Designing an antibody Fv against an archaeal histone domain

An arginine near the target's C terminus stands out in a mostly helical site that mixes charged and aromatic side chains. The target is an archaeal protein, the transcription factor CBF/NF-Y/archaeal histone domain-containing protein, and the binder is an antibody Fv.

Target sequence: MPEIILSSQAERILREKGAKRVSKKGAKMFALAIQDFGSGIADFVVFIAKQAKKKTILKKDVESVVAQIEKKKQRFGLN

Starting design: VH: QVQLQESGPGLVKPSETLSLTCTVSGGSINKYFQEWTWIRQSPGKGLEWIGHIDRGGIAYYNPSLKSRLTISIDTSKTQFSLKLSSVTAADTAIYYCVRIDDFIGLDIWGQGTMVTVSS VL: DIQMTQSPSSLSASVGDRVTITCQASQDIDDFLNWYQQKPGKAPKLLIYDATNLMTGVPSRFSGSGSGTDFTFTISSLQPEDIATYFCQHVTESSLAFGGGTKVEIK

The predicted pose of the binder on its target:
């Protein structure tokens, strides 16, 4: 399983939110969680692009999916 | 290509437990924004939601079945299952396992398996 | 819990006719309503998601409209292969709701 989101960047996010110490395993686990969540969003972005027969993902395509997440929050269990 | 296949006994005696397994192939069952669902359809009735479960094992059940119902998921085997206890003739139906994609809907269906409750 | 009321329960039309099926939700569901086609002996097939969006490979004679509580599914020119039962559906995090279905036949 390739590591796409770097654990060092995941650690930066935790530190910006106030973490004083971040273990190597903790940073790696957080990076994998971000990657898995992002992969789910990316699946839908690519699905939309394929339906429209587009080869390029534009800013507006990603923004559209982010807006859909807000509309569907009752389905995502994020409440 | 993700595919879902139901398996289990096609005949179950009244008062016993109906047990079905859905095997997912061609992809992971451990993904965000997806839920794994059981739906049934009996003659003369429409489609009836039984319940669904997410990758983390949080299950939601149809209130009419909840007292008899357990849905489980095993991400390492890429399977999820249904147990319905104390069955009667009213539980005779075609049972489908189905993927919910949170952005789209019930987008991938198993072929369905007929379960008959009879002595 | 959200209930879906679908009408009519059945209809019969000629090839080339415009067919309209309606679905009403018991409360506002925005555009989170899907339409499915089920041919005899087969599992349902998703045709339209979020009220208006056609799935890949679905003919353009199929369309959907509506938001809030009132939704419409239209076949602009009925074809023989469109004989099926059609269902509307809404899902929440804790439940799913199907309409009762509409059986479409050719006269």
């Amino acid at each position: 399983m390739p590591e796409i989101i770097l654990s060092s960047q995941a650690e930066r996010i935790l530190r910006e939110k106030g973490a004083k110490r971040v273990s190597k395993k903790g940073a790696k686990m957080f990076a994998l969680a971000i990657q898995d969540f992002g992969s789910g969003i990316a699946d839908f972005v690519v699905f939309i692009a394929k339906q429209a027969k587009k080869k390029t993902i534009l800013k507006k395509d990603v923004e559209s999916v982010v807006a859909q997440i807000e509309k569907k929050k009752q389905r995502f269990g994020l409440n | 290509q993700v595919q879902l296949q139901e398996s289990g006994p096609g005949l179950v005696k009244p008062s016993e437990t109906l047990s079905l397994t859905c095997t997912v192939s061609g992809g992971s069952i451990n993904k965000y924004f997806q839920e794994w669902t059981w739906i049934r359809q009996s003659p003369g009735k429409g489609l009836e939601w039984i319940g669904h479960i997410d990758r983390g094992g949080i299950a939601y059940y149809n209130p009419s079945l909840k007292s008899r119902l357990t849905i489980s998921i095993d991400t390492s085997k890429t399977q999820f299952s249904l147990k319905l206890s104390s069955v009667t003739a009213a539980d005779t139906a075609i049972y489908y396992c189905v993927r919910i994609d949170d952005f789209i809907g019930l987008d991938i269906w198993g072929q369905g398996t007929m379960v008959t409750v009879s002595s | 819990d959200i209930q879906m009321t679908q009408s009519p329960s059945s209809l019969s039309a000629s090839v080339g006719d415009r067919v309209t099926i309606t679905c009403q939700a018991s409360q506002d569901i925005d555009d989170f309503l899907n339409w499915y086609q089920q041919k005899p002996g087969k599992a349902p097939k998703l045709l339209i998601y979020d009220a208006t969006n056609l799935m890949t490979g679905v003919p353009s004679r199929f369309s959907g409209s509506g938001s809030g509580t009132d939704f419409t599914f239209t076949i602009s020119s009925l074809q023989p292969e469109d004989i099926a039962t059609y269902f509307c559906q809404h899902v929440t995090e804790s439940s799913l709701a199907f309409g009762g279905g509409t059986k479409v036949e050719i006269k």

All structures here, and all shifts in binding, come from computation and have not been checked by experiment. Binder residues are marked HC (heavy chain) or LC (light chain), and unmarked residues belong to the target. Numbering is sequential along each chain. Each round applies one or more swaps to the parent, the best design so far.

At the start, HC Phe33, HC Phe103 and HC Ile104 cover a nonpolar surface that includes the target's Phe37, Phe44, Phe47 and Phe76. LC Asp31 and LC Asp50 form salt bridges with Lys71 and Lys72, respectively.

Round 1. What happens when HC Y32L, HC F103L, LC F32K and LC V91E are made together?

Prediction: The variant underperforms in silico. In the parent, HC Tyr32 lies against Asp36 and Phe37, HC Phe103 against Phe44, Val65, Ile69 and Phe76, LC Phe32 against Lys71 and Lys72, and LC Val91 against Arg75. Removing aromatic rings and adding charges may spoil this fit, but the variant cannot be placed reliably and no single swap can be blamed.

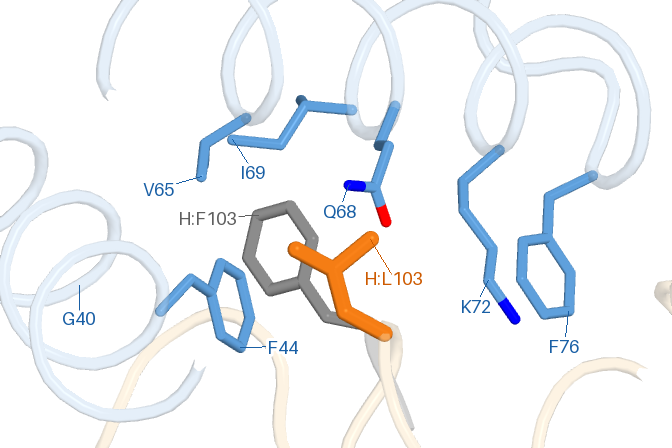
HC F103L is shown near Phe44, Val65 and Phe76, with the old side chain gray, the new one orange and target residues blue. The close-ups each come from a single predicted structure, whose polar contacts are dashed; the discussion ignores those that don't recur across predictions.

Round 2. How does HC F103W, in CDR-H3, fare?

Prediction: It is expected to be harmless, and the parent stays. The larger ring still meets Phe44, Val65 and Ile69, and the backbone hydrogen bond to Lys72 survives, though contact with Phe76 goes. Either aromatic seems to suit this patch.

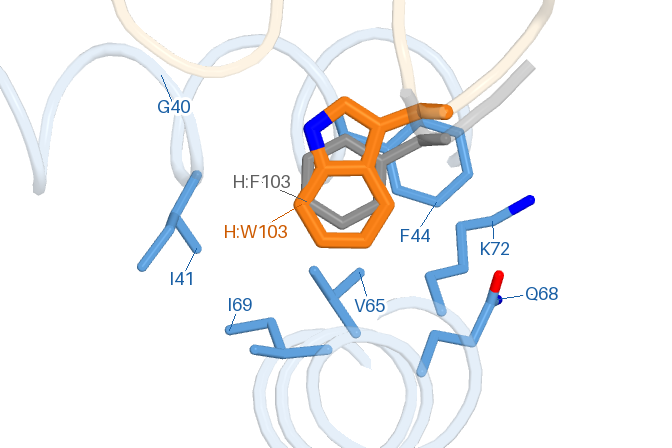
HC F103W is shown with Ile41, Phe44, Val65 and Ile69.

Round 3. What does LC D31W do in CDR-L1?

Prediction: The variant ties with the parent in silico and is not kept. Tryptophan gives up the salt bridge and leans against Lys71 instead, so one kind of contact may compensate for the other.

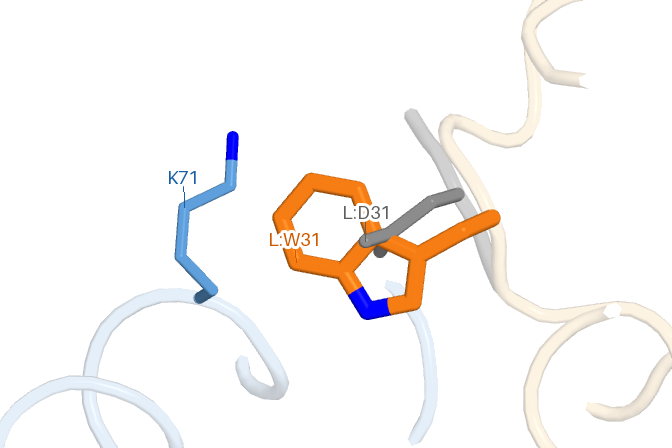
LC D31W appears beside Lys71.

Round 4. What follows from combining HC Y32L, HC F33M, HC F103I and LC M55S?

Prediction: The set is computed to be harmful. It removes the rings that span the surface from Phe37 to Phe76, along with the methionine touching Phe47. Lost nonpolar coverage is a plausible cause, although the new binding geometry is too uncertain to confirm it.

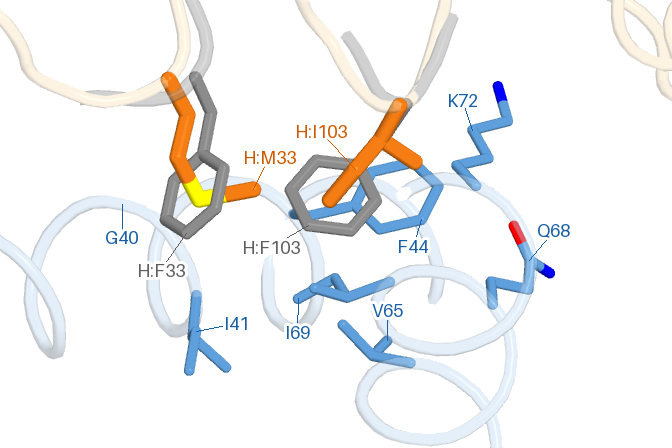
HC F103I and HC F33M are drawn with Gly40, Ile41, Phe44 and Val65.

Round 5. Does HC E35Y, in CDR-H1, change anything?

Prediction: It comes out about neutral in silico, so the parent stands. The glutamate only grazes Arg75. The tyrosine variant has no dependable modelled position, which leaves its contacts unknown.

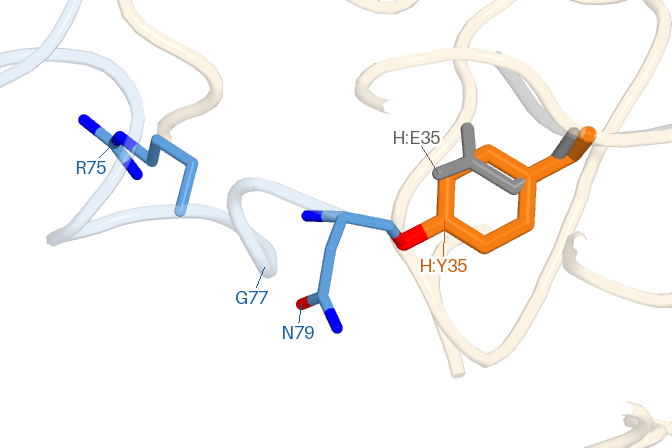
HC E35Y is shown near Arg75, Gly77 and Asn79.

Round 6. How does LC E93H, in CDR-L3, compare with the parent?

Prediction: It outperforms in silico and becomes the parent. The glutamate rests on Gln74, whereas histidine reaches Leu78 in the target's tail. A largely uncharged ring may be a better neighbour for that nonpolar side chain.

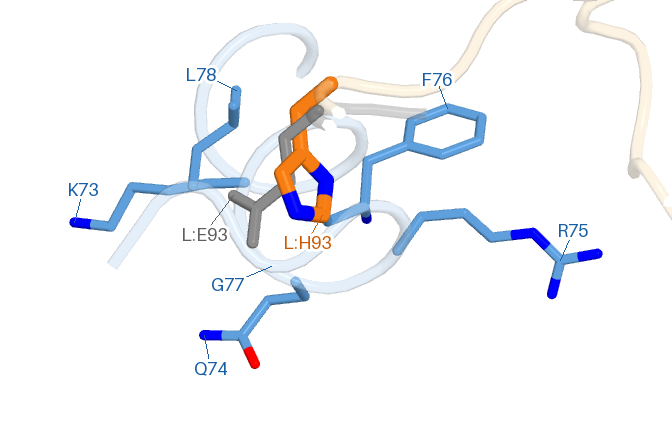
LC E93H appears with the target stretch from Lys73 to Leu78.

Round 7. What does HC F103W do in this new parent?

Prediction: The swap is again harmless in silico and is not adopted. The ring trades Gln68 and Ile69 for Ile41 and Phe76, and the backbone bonds to Lys72. HC Phe33 and HC Asp102 also gain contact with Phe76 while LC Thr92 loses it, suggesting a rearrangement with little net benefit.

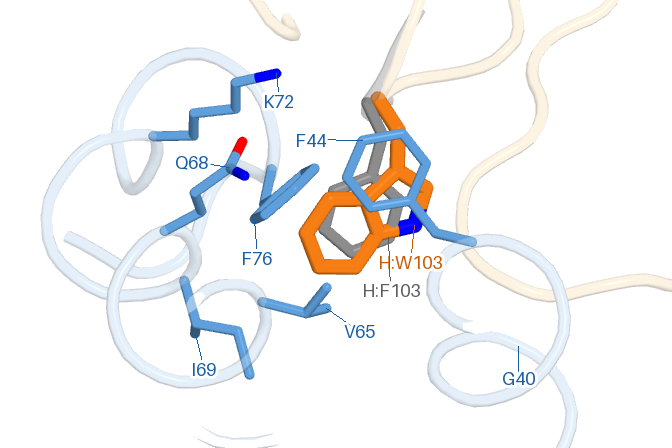
HC F103W is drawn among Phe44, Val65, Lys72 and Phe76.

Round 8. What if HC D102Q, HC F103W, LC F32L and LC M55L come together?

Prediction: The combination is predicted to be helpful, and all four swaps carry forward. Where HC Asp102 only brushes Lys72, glutamine lies against Arg75 and Phe76. The backbones of HC Gln102 and HC Trp103 both hydrogen-bond to Arg75, which also gains a salt bridge from LC Asp50.

LC Leu32 keeps only Lys72 from the phenylalanine's contacts, LC Leu55 stays on Phe47, and LC Leu54 loses its hydrogen bond to Gln51. Fuller engagement of Arg75 may explain the gain, but the credit belongs to the group.

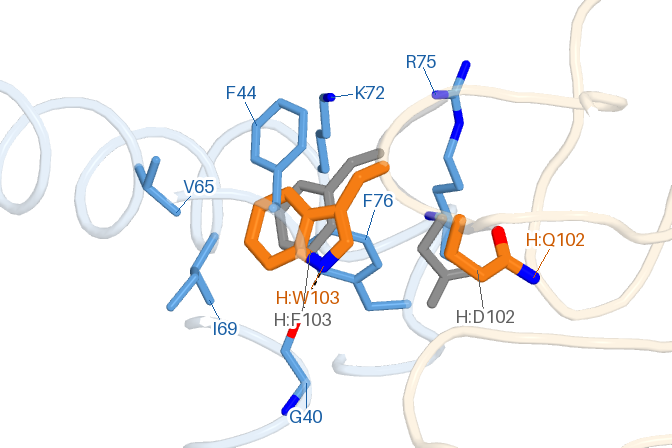
HC F103W and HC D102Q are shown with Phe44, Lys72, Arg75 and Phe76.

Round 9. What is the effect of LC D31Y?

Prediction: This variant underperforms in silico. The salt bridge disappears and tyrosine scarcely reaches Lys71, although LC Leu54 regains its bond to Gln51. Since tryptophan is tolerated in an earlier parent, the position seems to need a firm contact with Lys71, whether through charge or packing.

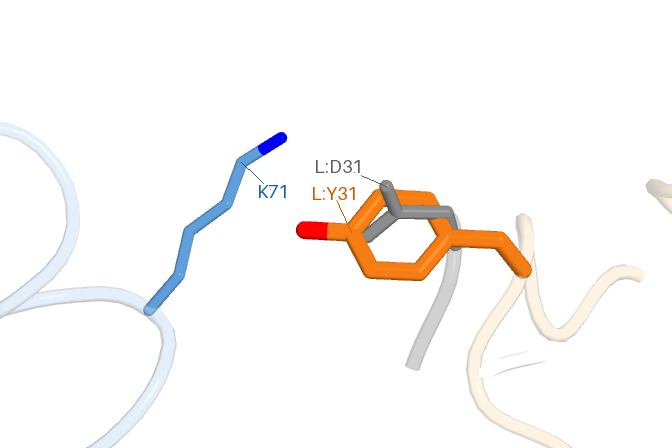
LC D31Y is drawn next to Lys71.

Round 10. How does the framework swap LC Y49M turn out?

Prediction: Modelled binding is about unchanged, and tyrosine stays. Methionine retains Phe47 but not Phe44. The contact of LC Leu55 with Phe47 and the bond from HC Trp103 to Arg75 also lapse, apparently at little cost.

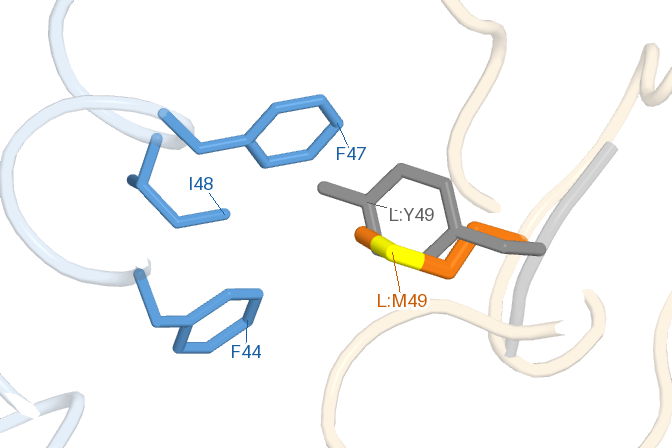
LC Y49M appears with Phe44, Phe47 and Ile48.

Round 11. What comes of HC Y32F, in CDR-H1?

Prediction: It is computed to be harmless and is not retained. Both rings sit against Asp36 and Phe37, so the tyrosine hydroxyl probably contributes little.

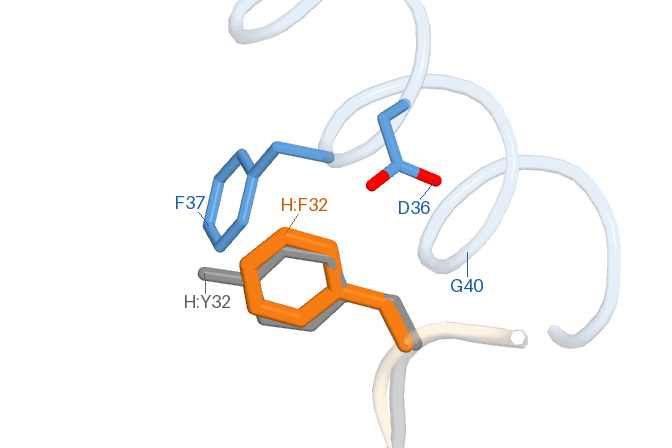
HC Y32F is shown beside Asp36, Phe37 and Gly40.

Round 12. How does LC V91L, in CDR-L3, fare?

Prediction: Leucine outperforms valine in silico and enters the parent. Both touch Arg75, and valine's backbone hydrogen bond to it is lost. The longer side chain may fit the arginine's hydrocarbon stem better, but the contacts alone do not explain the gain.

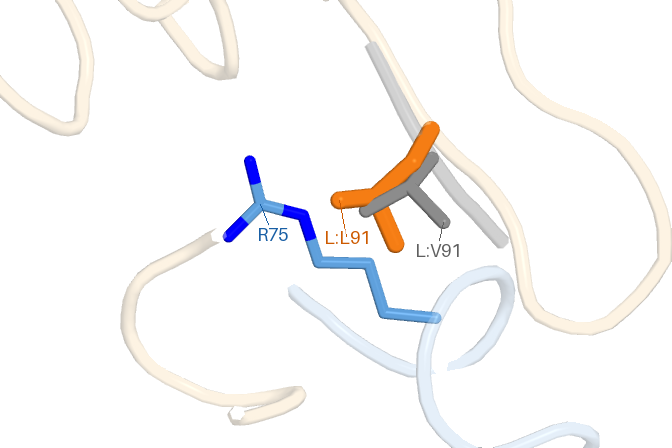
LC V91L is drawn with Arg75.

Round 13. What does LC Y49T do?

Prediction: The swap is expected to be harmful. Tyrosine touches Phe47, while the short threonine makes no lasting contact with the target. Given that methionine is tolerated, reaching Phe47 appears to matter more than having a ring.

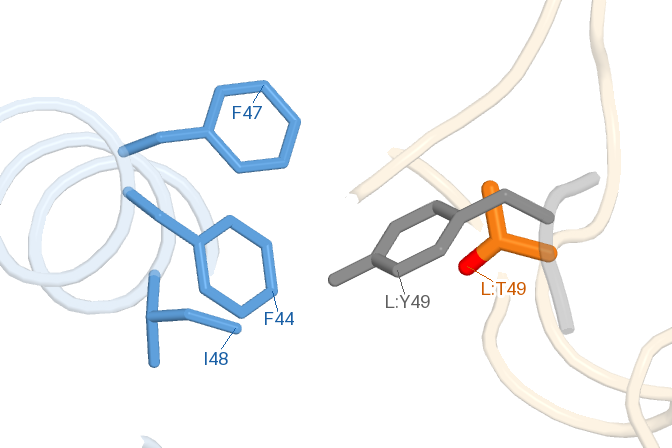
LC Y49T is shown with Phe44, Phe47 and Ile48.

Round 14. Does LC T52Y, in CDR-L2, make a difference?

Prediction: The variant matches the parent in silico and is set aside. Neither side chain steadily engages the target, which probably explains the indifference.

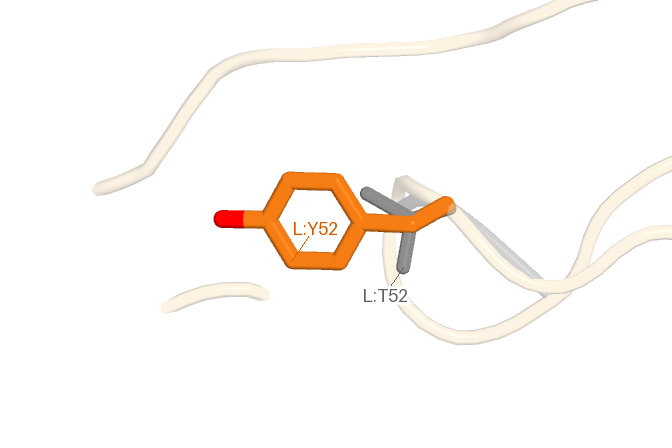
LC T52Y is shown with no target residue near enough to draw.

Round 15. What happens with HC W103M?

Prediction: Methionine underperforms in silico. It keeps Phe44, Gln68, Ile69 and Phe76 but loses Ile41, Val65 and the backbone bond to Arg75. HC Gln102 also loses its bond to the Arg75 backbone, and LC Thr92 leaves Gln74. A broad, rigid ring may fill this patch and brace its neighbours better than a flexible chain.

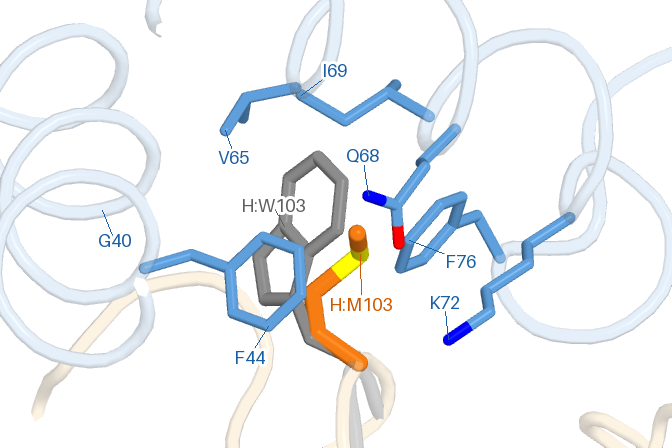
HC W103M appears among Phe44, Val65, Ile69 and Phe76.

Round 16. How does LC L54V, in CDR-L2, compare?

Prediction: It is harmless in silico, and the parent is unchanged. Leucine and valine both merely skim Gln51. LC Thr56 gains a hydrogen bond to the Gln51 backbone without evident benefit.

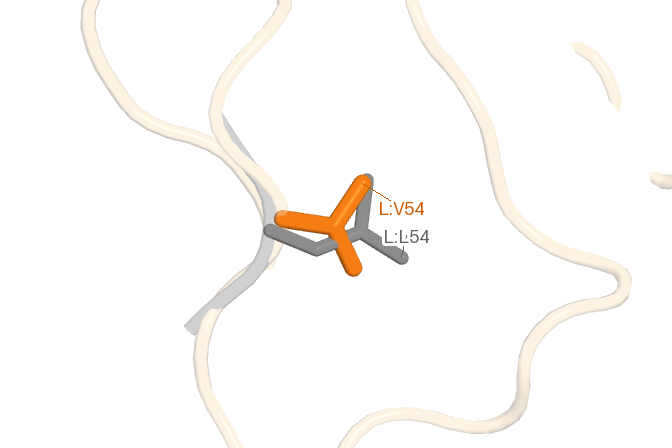
LC L54V is drawn without target residues, none being close enough.

Round 17. What results from HC Y32W, HC E35L, LC T52Y and LC T92V together?

Prediction: The set is computed to be helpful and is kept. HC Trp32 preserves the contacts with Asp36 and Phe37, and LC Val92 the one with Gln74. HC position 35 and LC position 52 have no steady target contact before or after.

Elsewhere, HC Gln102 gains a backbone bond to Arg75 and LC His93 meets Phe76. The larger ring or a subtle settling of the loops could be responsible, but no swap can be singled out.

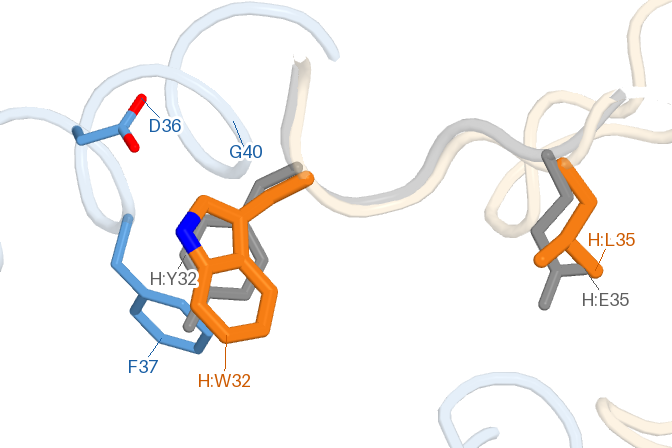
HC Y32W and HC E35L are shown with Asp36, Phe37 and Gly40.

This design is the best overall, with a confidently modelled interface, and it far outperforms the start in silico. It carries HC Y32W, E35L, D102Q and F103W, with LC F32L, T52Y, M55L, V91L, T92V and E93H.

Final design: VH: QVQLQESGPGLVKPSETLSLTCTVSGGSINKWFQLWTWIRQSPGKGLEWIGHIDRGGIAYYNPSLKSRLTISIDTSKTQFSLKLSSVTAADTAIYYCVRIDQWIGLDIWGQGTMVTVSS VL: DIQMTQSPSSLSASVGDRVTITCQASQDIDDLLNWYQQKPGKAPKLLIYDAYNLLTGVPSRFSGSGSGTDFTFTISSLQPEDIATYFCQHLVHSSLAFGGGTKVEIK

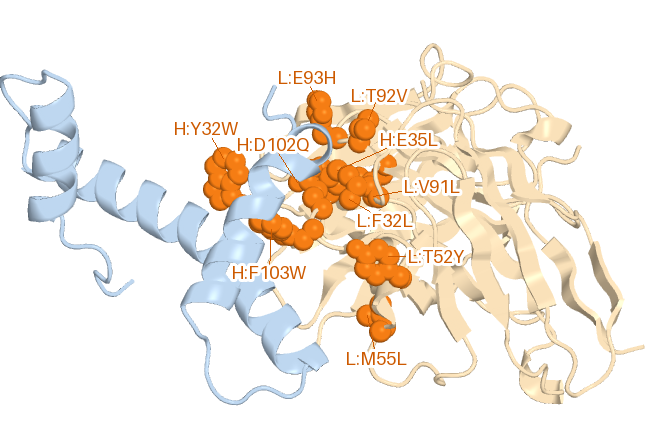
The whole final complex shows the target in pale blue, the binder in pale orange and the side chains that differ from the start as orange spheres.

On the target's nonpolar face, the predictions favor aromatic rings at HC positions 32, 33 and 103, covering Phe37, Ile41, Phe44, Val65 and Phe76. Phenylalanine and tryptophan do about equally well at HC 103 when compared directly. Phe47 is served by HC Ile104 and by a side chain at LC 49 long enough to reach it, such as tyrosine or methionine.

Along the basic stretch, they favor aspartates at LC 31 and LC 50 facing Lys71, Lys72 and Arg75, with the arginine further held by CDR-H3 hydrogen bonds and LC Leu91. Histidine is preferred to glutamate at LC 93, beside the target's tail. They argue against methionine at HC 103, a short residue at LC 49, giving up the Lys71 salt bridge without a replacement contact, and stripping several interface rings at once.